Student: Which surface of the target does the binder cover?

Tutor: The target is a GNAT family acetyltransferase from Micromonospora. One binder strand pairs with the target's first strand, beside a target helix, while a binder helix lies across the sheet and neighbouring loops. All structures and binding effects here are computed, not measured.

Student: These are the sequences, then.

Target: MGVFVVDKPDRPGELAACAVGTIDRRLGGPTNPSGLTGYVYNVVTDPGCRRRGYSRACLEALLEWFAGRGVRKIDLRASADGEPLYRSLGFVAVSGPTMRLNLPPR

Starting minibinder, our first template: PKVKQLELEPGPEGKVILPFPNGKAIWDTKTAKLSRSKPKFPPEQEEAISAFERFMKFLDKNLNN

In silico complex, binder last:
């Protein structure tokens, strides 16, 4: 998995933001012949560091990392707070709800 | 701002691994402790281990569900 971080400018021992991505290999198809799919998660900004472009910097680096690995299809689950940022980077809403099943431990 | 990159791997039983050609660093999510395959790494790798520990602590602090 790729992890991208920015330190606080005034406190280099502390992070201001991070972004994390993974690459999954799925069966290829007409719209994604390679079958590679990127997923973005753990996009986090320290509450005191918001609206300074730190999460955007992490995401831009992560997207470059995806591109360098041949990943063209990149998915995420957008929070309401993050949605304007993701749209500004070219993400668009897709149809279908996200669903989860939690199986009990055996 | 300067963006630092790490490449991390999942480990068994809630461990997270920062691999190097010459060893690894391990974060144990259960104990919130870092361990190393050897006492000291080259300076660039030591910087990456420092960033790794800061990242794991940052997630623990900020991803509260």
């Amino acid at each position: 998995m790729g992890v991208f971080v920015v330190d606080k400018p005034d406190r280099p021992g502390e992070l201001a933001a991070c972004a994390v991505g993974t690459i999954d290999r799925r069966l290829g198809g007409p719209t994604n012949p390679s079958g590679l799919t990127g997923y973005v998660y753990n996009v986090v900004t320290d509450p005191g560091c918001r609206r300074r472009g730190y999460s955007r910097a992490c995401l831009e680096a992560l997207l470059e990392w995806f591109a360098g690995r041949g990943v063209r299809k990149i998915d995420l689950r957008a929070s309401a707070d993050g949605e304007p940022l993701y749209r500004s980077l070219g993400f668009v809403a897709v149809s279908g709800p996200t669903m989860r099943l939690n199986l009990p431990p055996r | 701002p300067k963006v630092k990159q790490l490449e991390l791997e999942p480990g068994p039983e809630g461990k997270v691994i920062l691999p190097f050609p010459n060893g690894k660093a391990i974060w144990d999510t259960k104990t919130a402790k870092l361990s190393r395959s050897k006492p000291k790494f080259p300076p660039e790798q030591e910087e990456a281990i420092s960033a790794f520990e800061r990242f794991m602590k940052f997630l623990d602090k900020n991803l509260n569900n």

What does E7R+L8H+R54N+N62D do?

Tutor: It is predicted to impair binding. Binder Arg7 loses glutamate's links to target Trp65 and Arg69, His8 loses the backbone hydrogen bond to target Met1, and Asn54 cannot keep the salt bridge to target Asp7. Any of these could contribute.

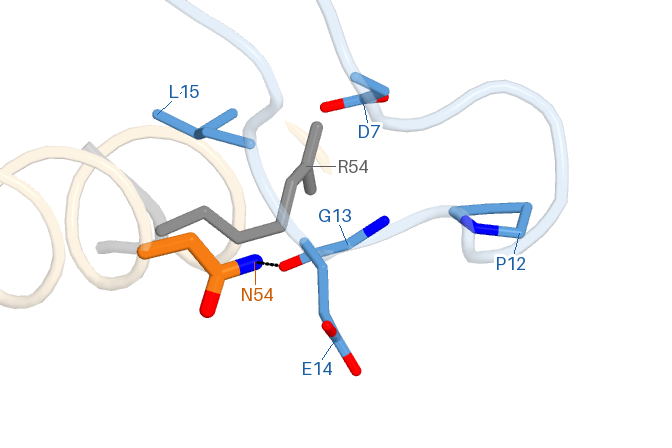
R54N near target Asp7, Gly13 and Leu15, with the old side chain gray, the new one orange and target residues blue. In every panel, a dashed line is a polar contact in that particular model; the discussion ignores those that don't recur across predictions.

Student: And F55M alone?

Tutor: Predicted binding is impaired. The binder's Phe55 spans target Val3, Val5, Leu15, Cys18 and Val20, whereas methionine misses the last two. This broad nonpolar patch seems to suit a ring.

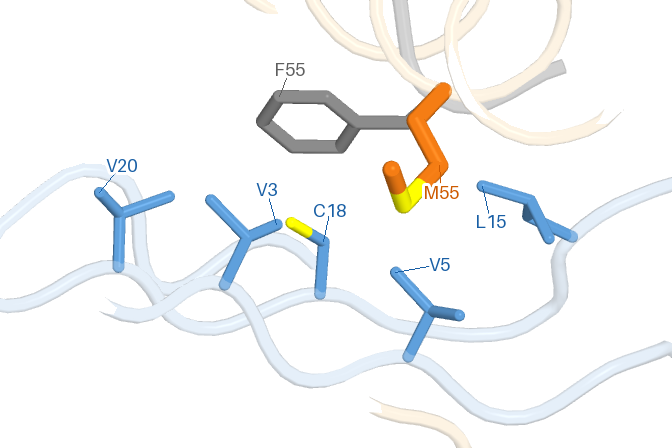
F55M with target Val3, Val5, Leu15, Cys18 and Val20.

Student: What about E7R+R54L+F55V+L59M?

Tutor: This too is predicted to impair binding. Binder Arg7 puts a positive charge beside target Arg69, Leu54 gives up the salt bridge, and Val55 reaches only target Val5 and Leu15. Binder Met59 picks up target Cys18 and Val20, apparently without compensating.

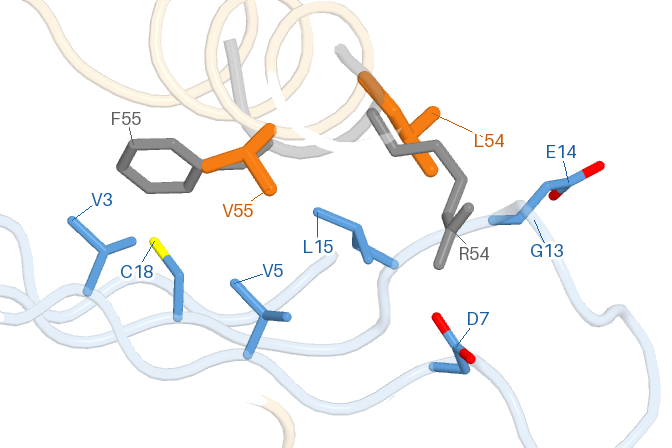
F55V+R54L with target Val3, Val5, Asp7 and Leu15.

Student: How does P1M+K4L+P10S+N62E fare?

Tutor: Predicted binding is essentially unchanged, so the template stays. Binder Met1 adds contact with target Gly53 and Ala57, but Leu4 loses the salt bridge to target Asp7, and Glu62 sits near the like-charged target Asp46. Gains and losses may cancel.

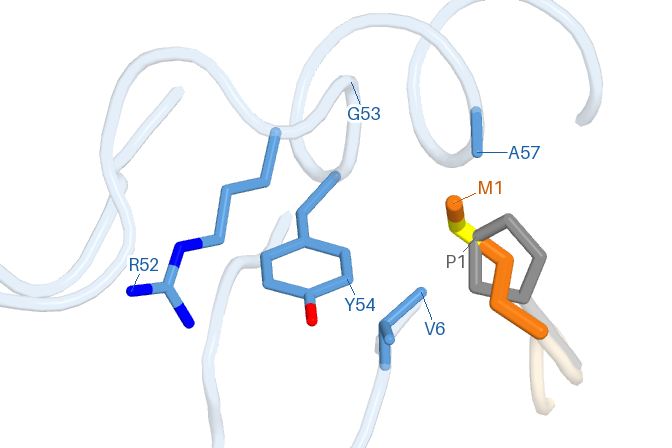
P1M with target Val6, Gly53, Tyr54 and Ala57.

Student: And P1R+K2E+L8M+F58G?

Tutor: It is predicted to impair binding severely, and the binder can no longer be placed reliably. Glycine removes the binder's Phe58 ring, which covered target Leu15 through Cys18, Val44 and Asp46. That is a plausible cause, though not an isolated one.

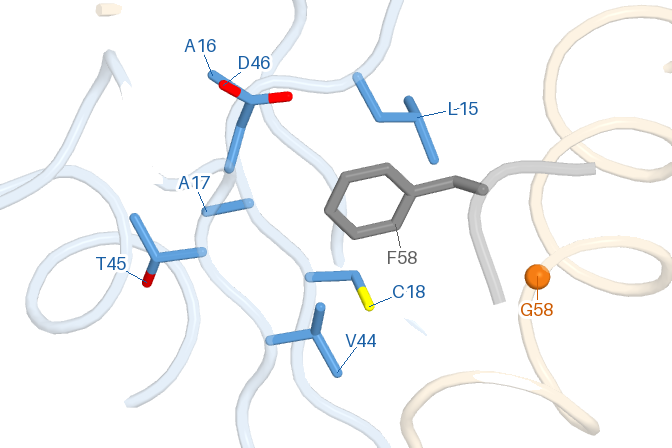
F58G with target Leu15, Cys18, Val44 and Asp46.

Student: What happens with P1T+K2E+L8F+L63H?

Tutor: The design is predicted to impair binding. Binder Phe8 loses the backbone bond to target Met1, and His63 leaves target Asn42 and Val44. The unmutated binder Glu7 and Arg54 also lose their salt bridges, so the damage may be distributed.

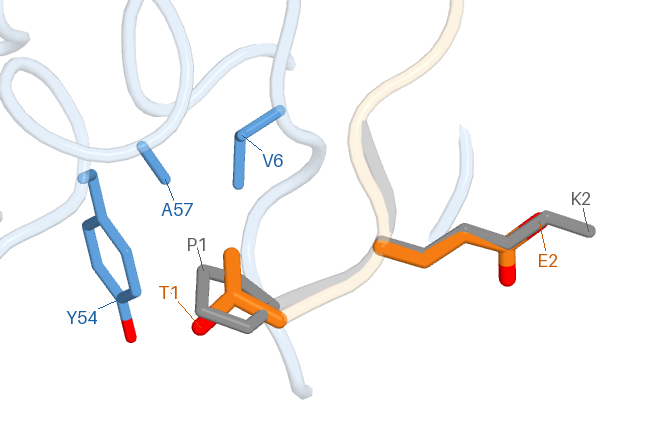
P1T+K2E with target Val6, Tyr54 and Ala57.

Student: And P1N+L8N+F58A+K61L?

Tutor: A large impairment of binding is predicted, with no dependable arrangement of the complex. There are no new contacts to interpret, but once again a tiny residue replaces the binder's Phe58, alongside other mutations.

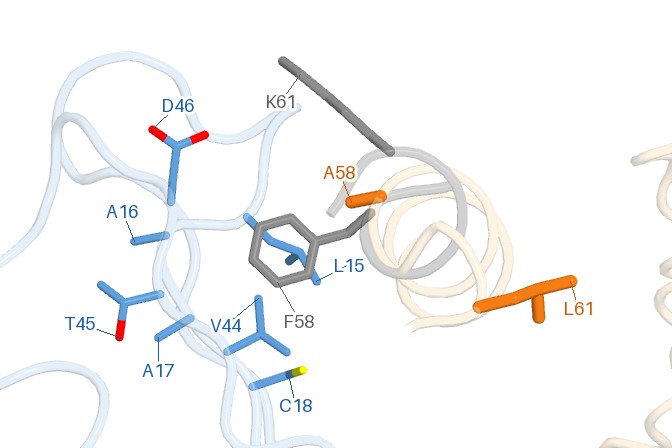
F58A+K61L laid onto the template's pose, with target Leu15, Cys18, Val44 and Asp46.

Student: What does A51L do?

Tutor: It is predicted to improve binding, and becomes the template. The binder's alanine made no lasting contact, while leucine reaches target Val5. The longer side chain probably extends the nonpolar cluster around binder Phe55.

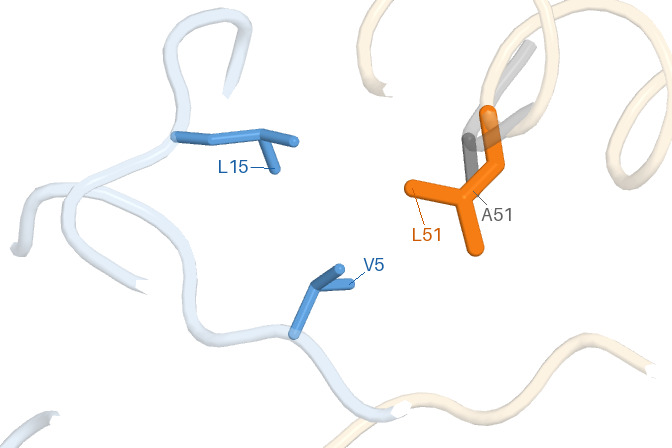
A51L with target Val5 and Leu15.

Student: How about L8M+F58Y?

Tutor: The pair is predicted to impair binding. Binder Met8 keeps leucine's contacts. Tyr58 gains a hydrogen bond to target Asp46 but loses target Ala16 and Ala17, which suggests the hydroxyl is poor payment for close packing.

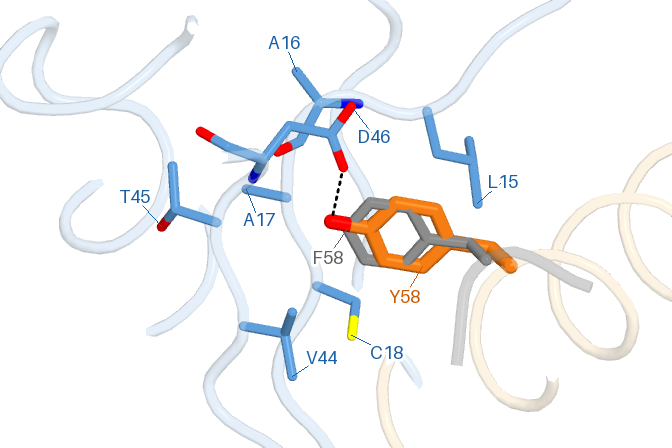
F58Y with target Leu15, Ala16, Ala17, Cys18, Val44 and Asp46.

Student: And P10L+N62L?

Tutor: Predicted binding improves, and both mutations join the template. Binder Leu10 rests against target Met1, where proline had no stable contact. Leu62 meets target Val44 as asparagine did, but with a nonpolar side chain. Either or both could be responsible.

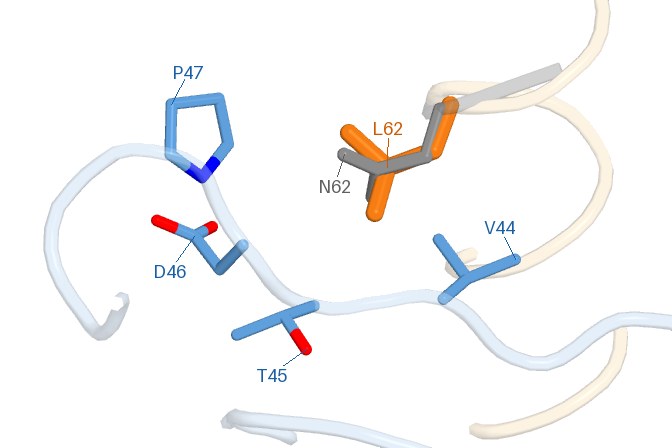
N62L with target Val44, Asp46 and Pro47.

Student: What about L62V?

Tutor: It is predicted to leave binding about the same, and the template keeps leucine. Valine still touches target Val44, so this contact seems not to need the extra length.

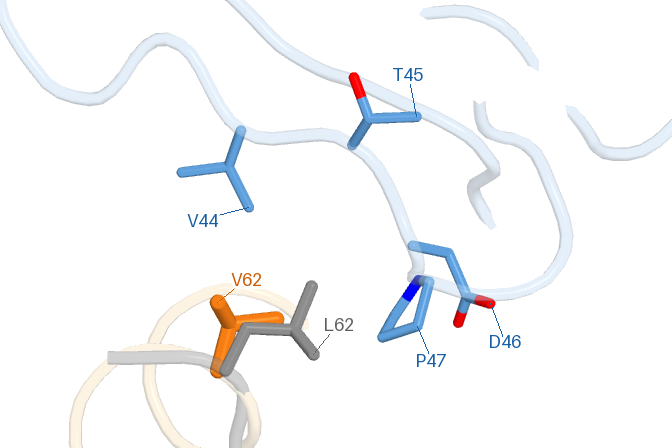
L62V with target Val44, Asp46 and Pro47.

Student: And F58M?

Tutor: That mutation is predicted to impair binding. Methionine keeps target Leu15 and Cys18 but loses Ala16, Ala17 and Val44. Made alone, it isolates binder position 58, where the ring's breadth appears to matter beyond being nonpolar.

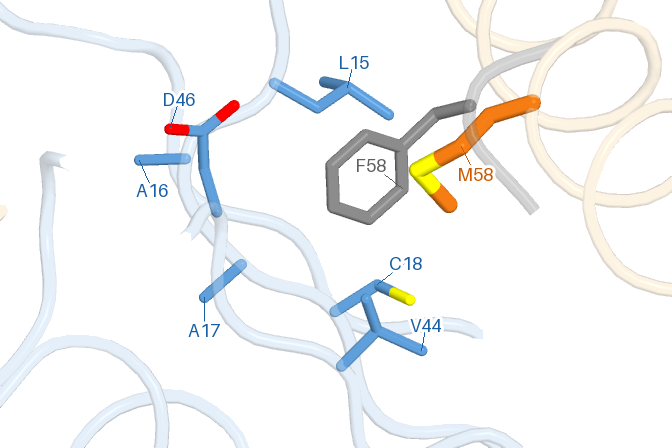
F58M with target Leu15, Ala16, Ala17, Cys18 and Val44.

Student: What does L51K do?

Tutor: It is predicted to impair binding greatly. The contact with target Val5 disappears, but the original alanine lacked it too, so that hardly explains the size. A charge beside this nonpolar cluster may carry its own cost.

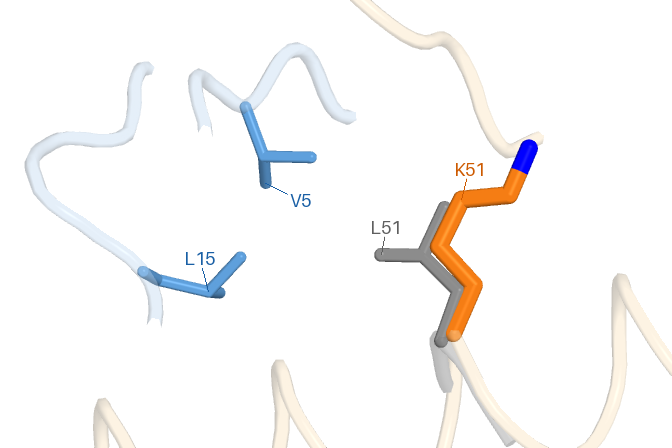
L51K with target Val5 and Leu15.

Student: How does P1V+E7T+L51I+L62K fare?

Tutor: The prediction is impaired binding. Binder Val1 misses target Ala57, Thr7 loses target Trp65 and Arg69, and Ile51 only grazes target Val5. A new salt bridge from binder Lys62 to target Asp46 apparently cannot offset these losses.

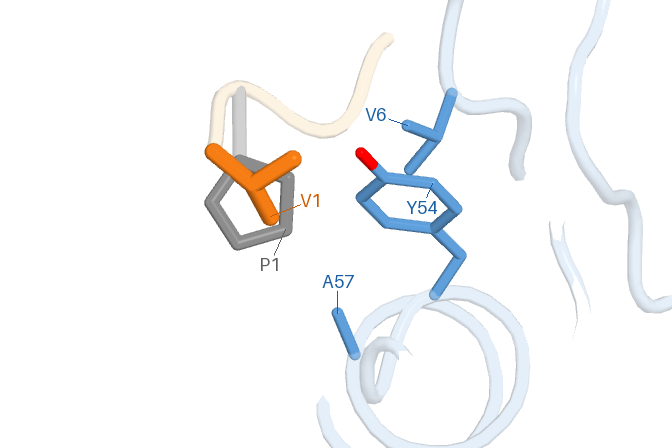
P1V with target Val6, Tyr54 and Ala57.

Student: And K4E+L6F+F58I+L62F?

Tutor: It is predicted to impair binding sharply. Binder Ile58 retains only target Leu15, and Glu4 loses the salt bridge to target Asp7. The new rings at binder positions 6 and 62 touch target Val3 and Val44, respectively, without rescuing the design.

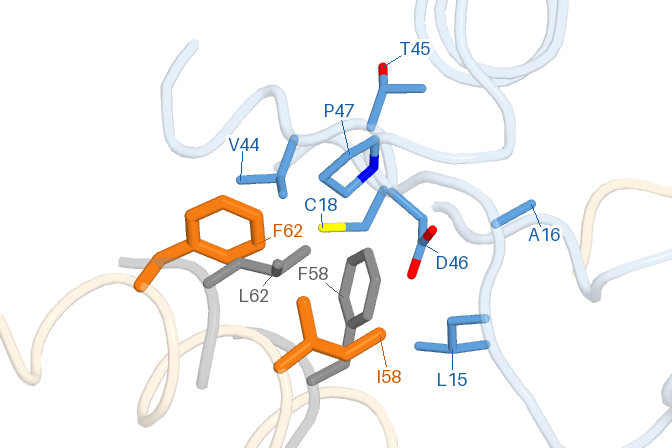
F58I+L62F with target Leu15, Ala16, Cys18 and Val44.

Student: What about Q5Y+E7D+A32K+S35T?

Tutor: This design is predicted to improve binding, and becomes the template. Binder Tyr5 keeps glutamine's contact with target Phe4 and adds both packing and a hydrogen bond to target Trp65. Binder Asp7 trades target Trp65 and Arg69 for a hydrogen bond to the backbone of target Met1. Binder Lys32 and Thr35 make no sustained target contact. Tyrosine is an appealing explanation, but no design separates it from the rest.

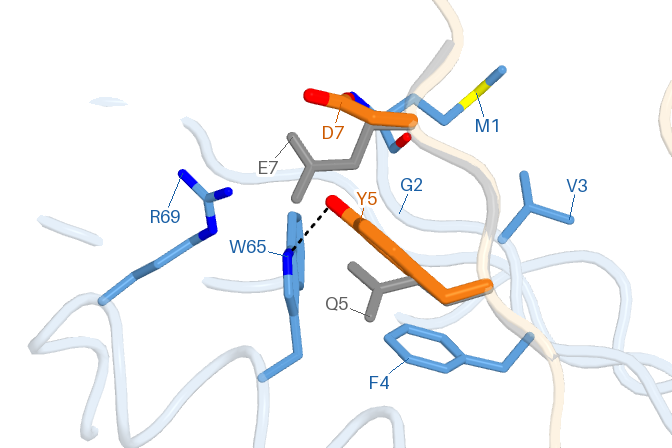
Q5Y+E7D with target Met1, Phe4, Trp65 and Arg69.

Student: Which design is best overall?

Tutor: That last one, combining Q5Y+E7D+P10L+A32K+S35T+A51L+N62L. It is predicted to improve binding greatly over the start, with a confidently modelled interface.

Final sequence: PKVKYLDLELGPEGKVILPFPNGKAIWDTKTKKLTRSKPKFPPEQEEAISLFERFMKFLDKLLNN

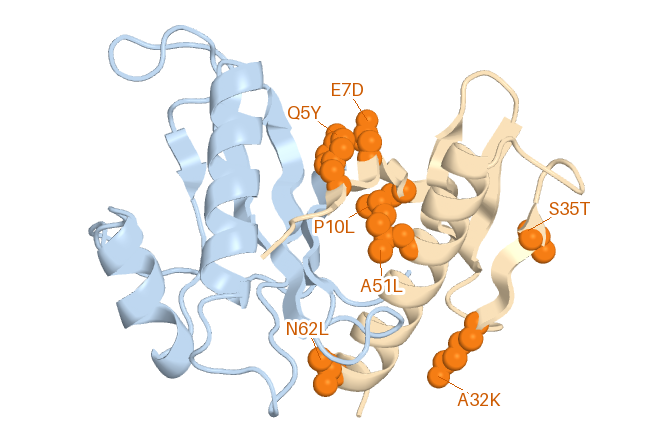
The final complex, with the target pale blue, the binder pale orange and side chains that differ from the start as orange spheres.

Student: So what does this target want from a binder?

Tutor: The predictions favor a paired strand and a nonpolar helix face. On the strand, binder Lys4, Leu6 and Leu8 make backbone hydrogen bonds to target Val5, Val3 and Met1. The favored design adds Tyr5 against target Phe4 and Trp65, and Leu10 against target Met1. It also retains binder Lys4 and Arg54 as positive partners for target Asp7, while doing without the salt bridge to target Arg69.

On the helix, single mutations give the clearest guidance: phenylalanine at binder positions 55 and 58 to cover the patch around target Leu15 and Cys18, leucine at 51 to reach target Val5, and leucine or valine at 62 against target Val44.

The predictions argue against shrinking either phenylalanine or placing lysine at 51. Less certainly, because those mutations came in groups, they disfavor tyrosine at binder position 58, arginine at 7, and replacements at 8 that disrupt strand pairing.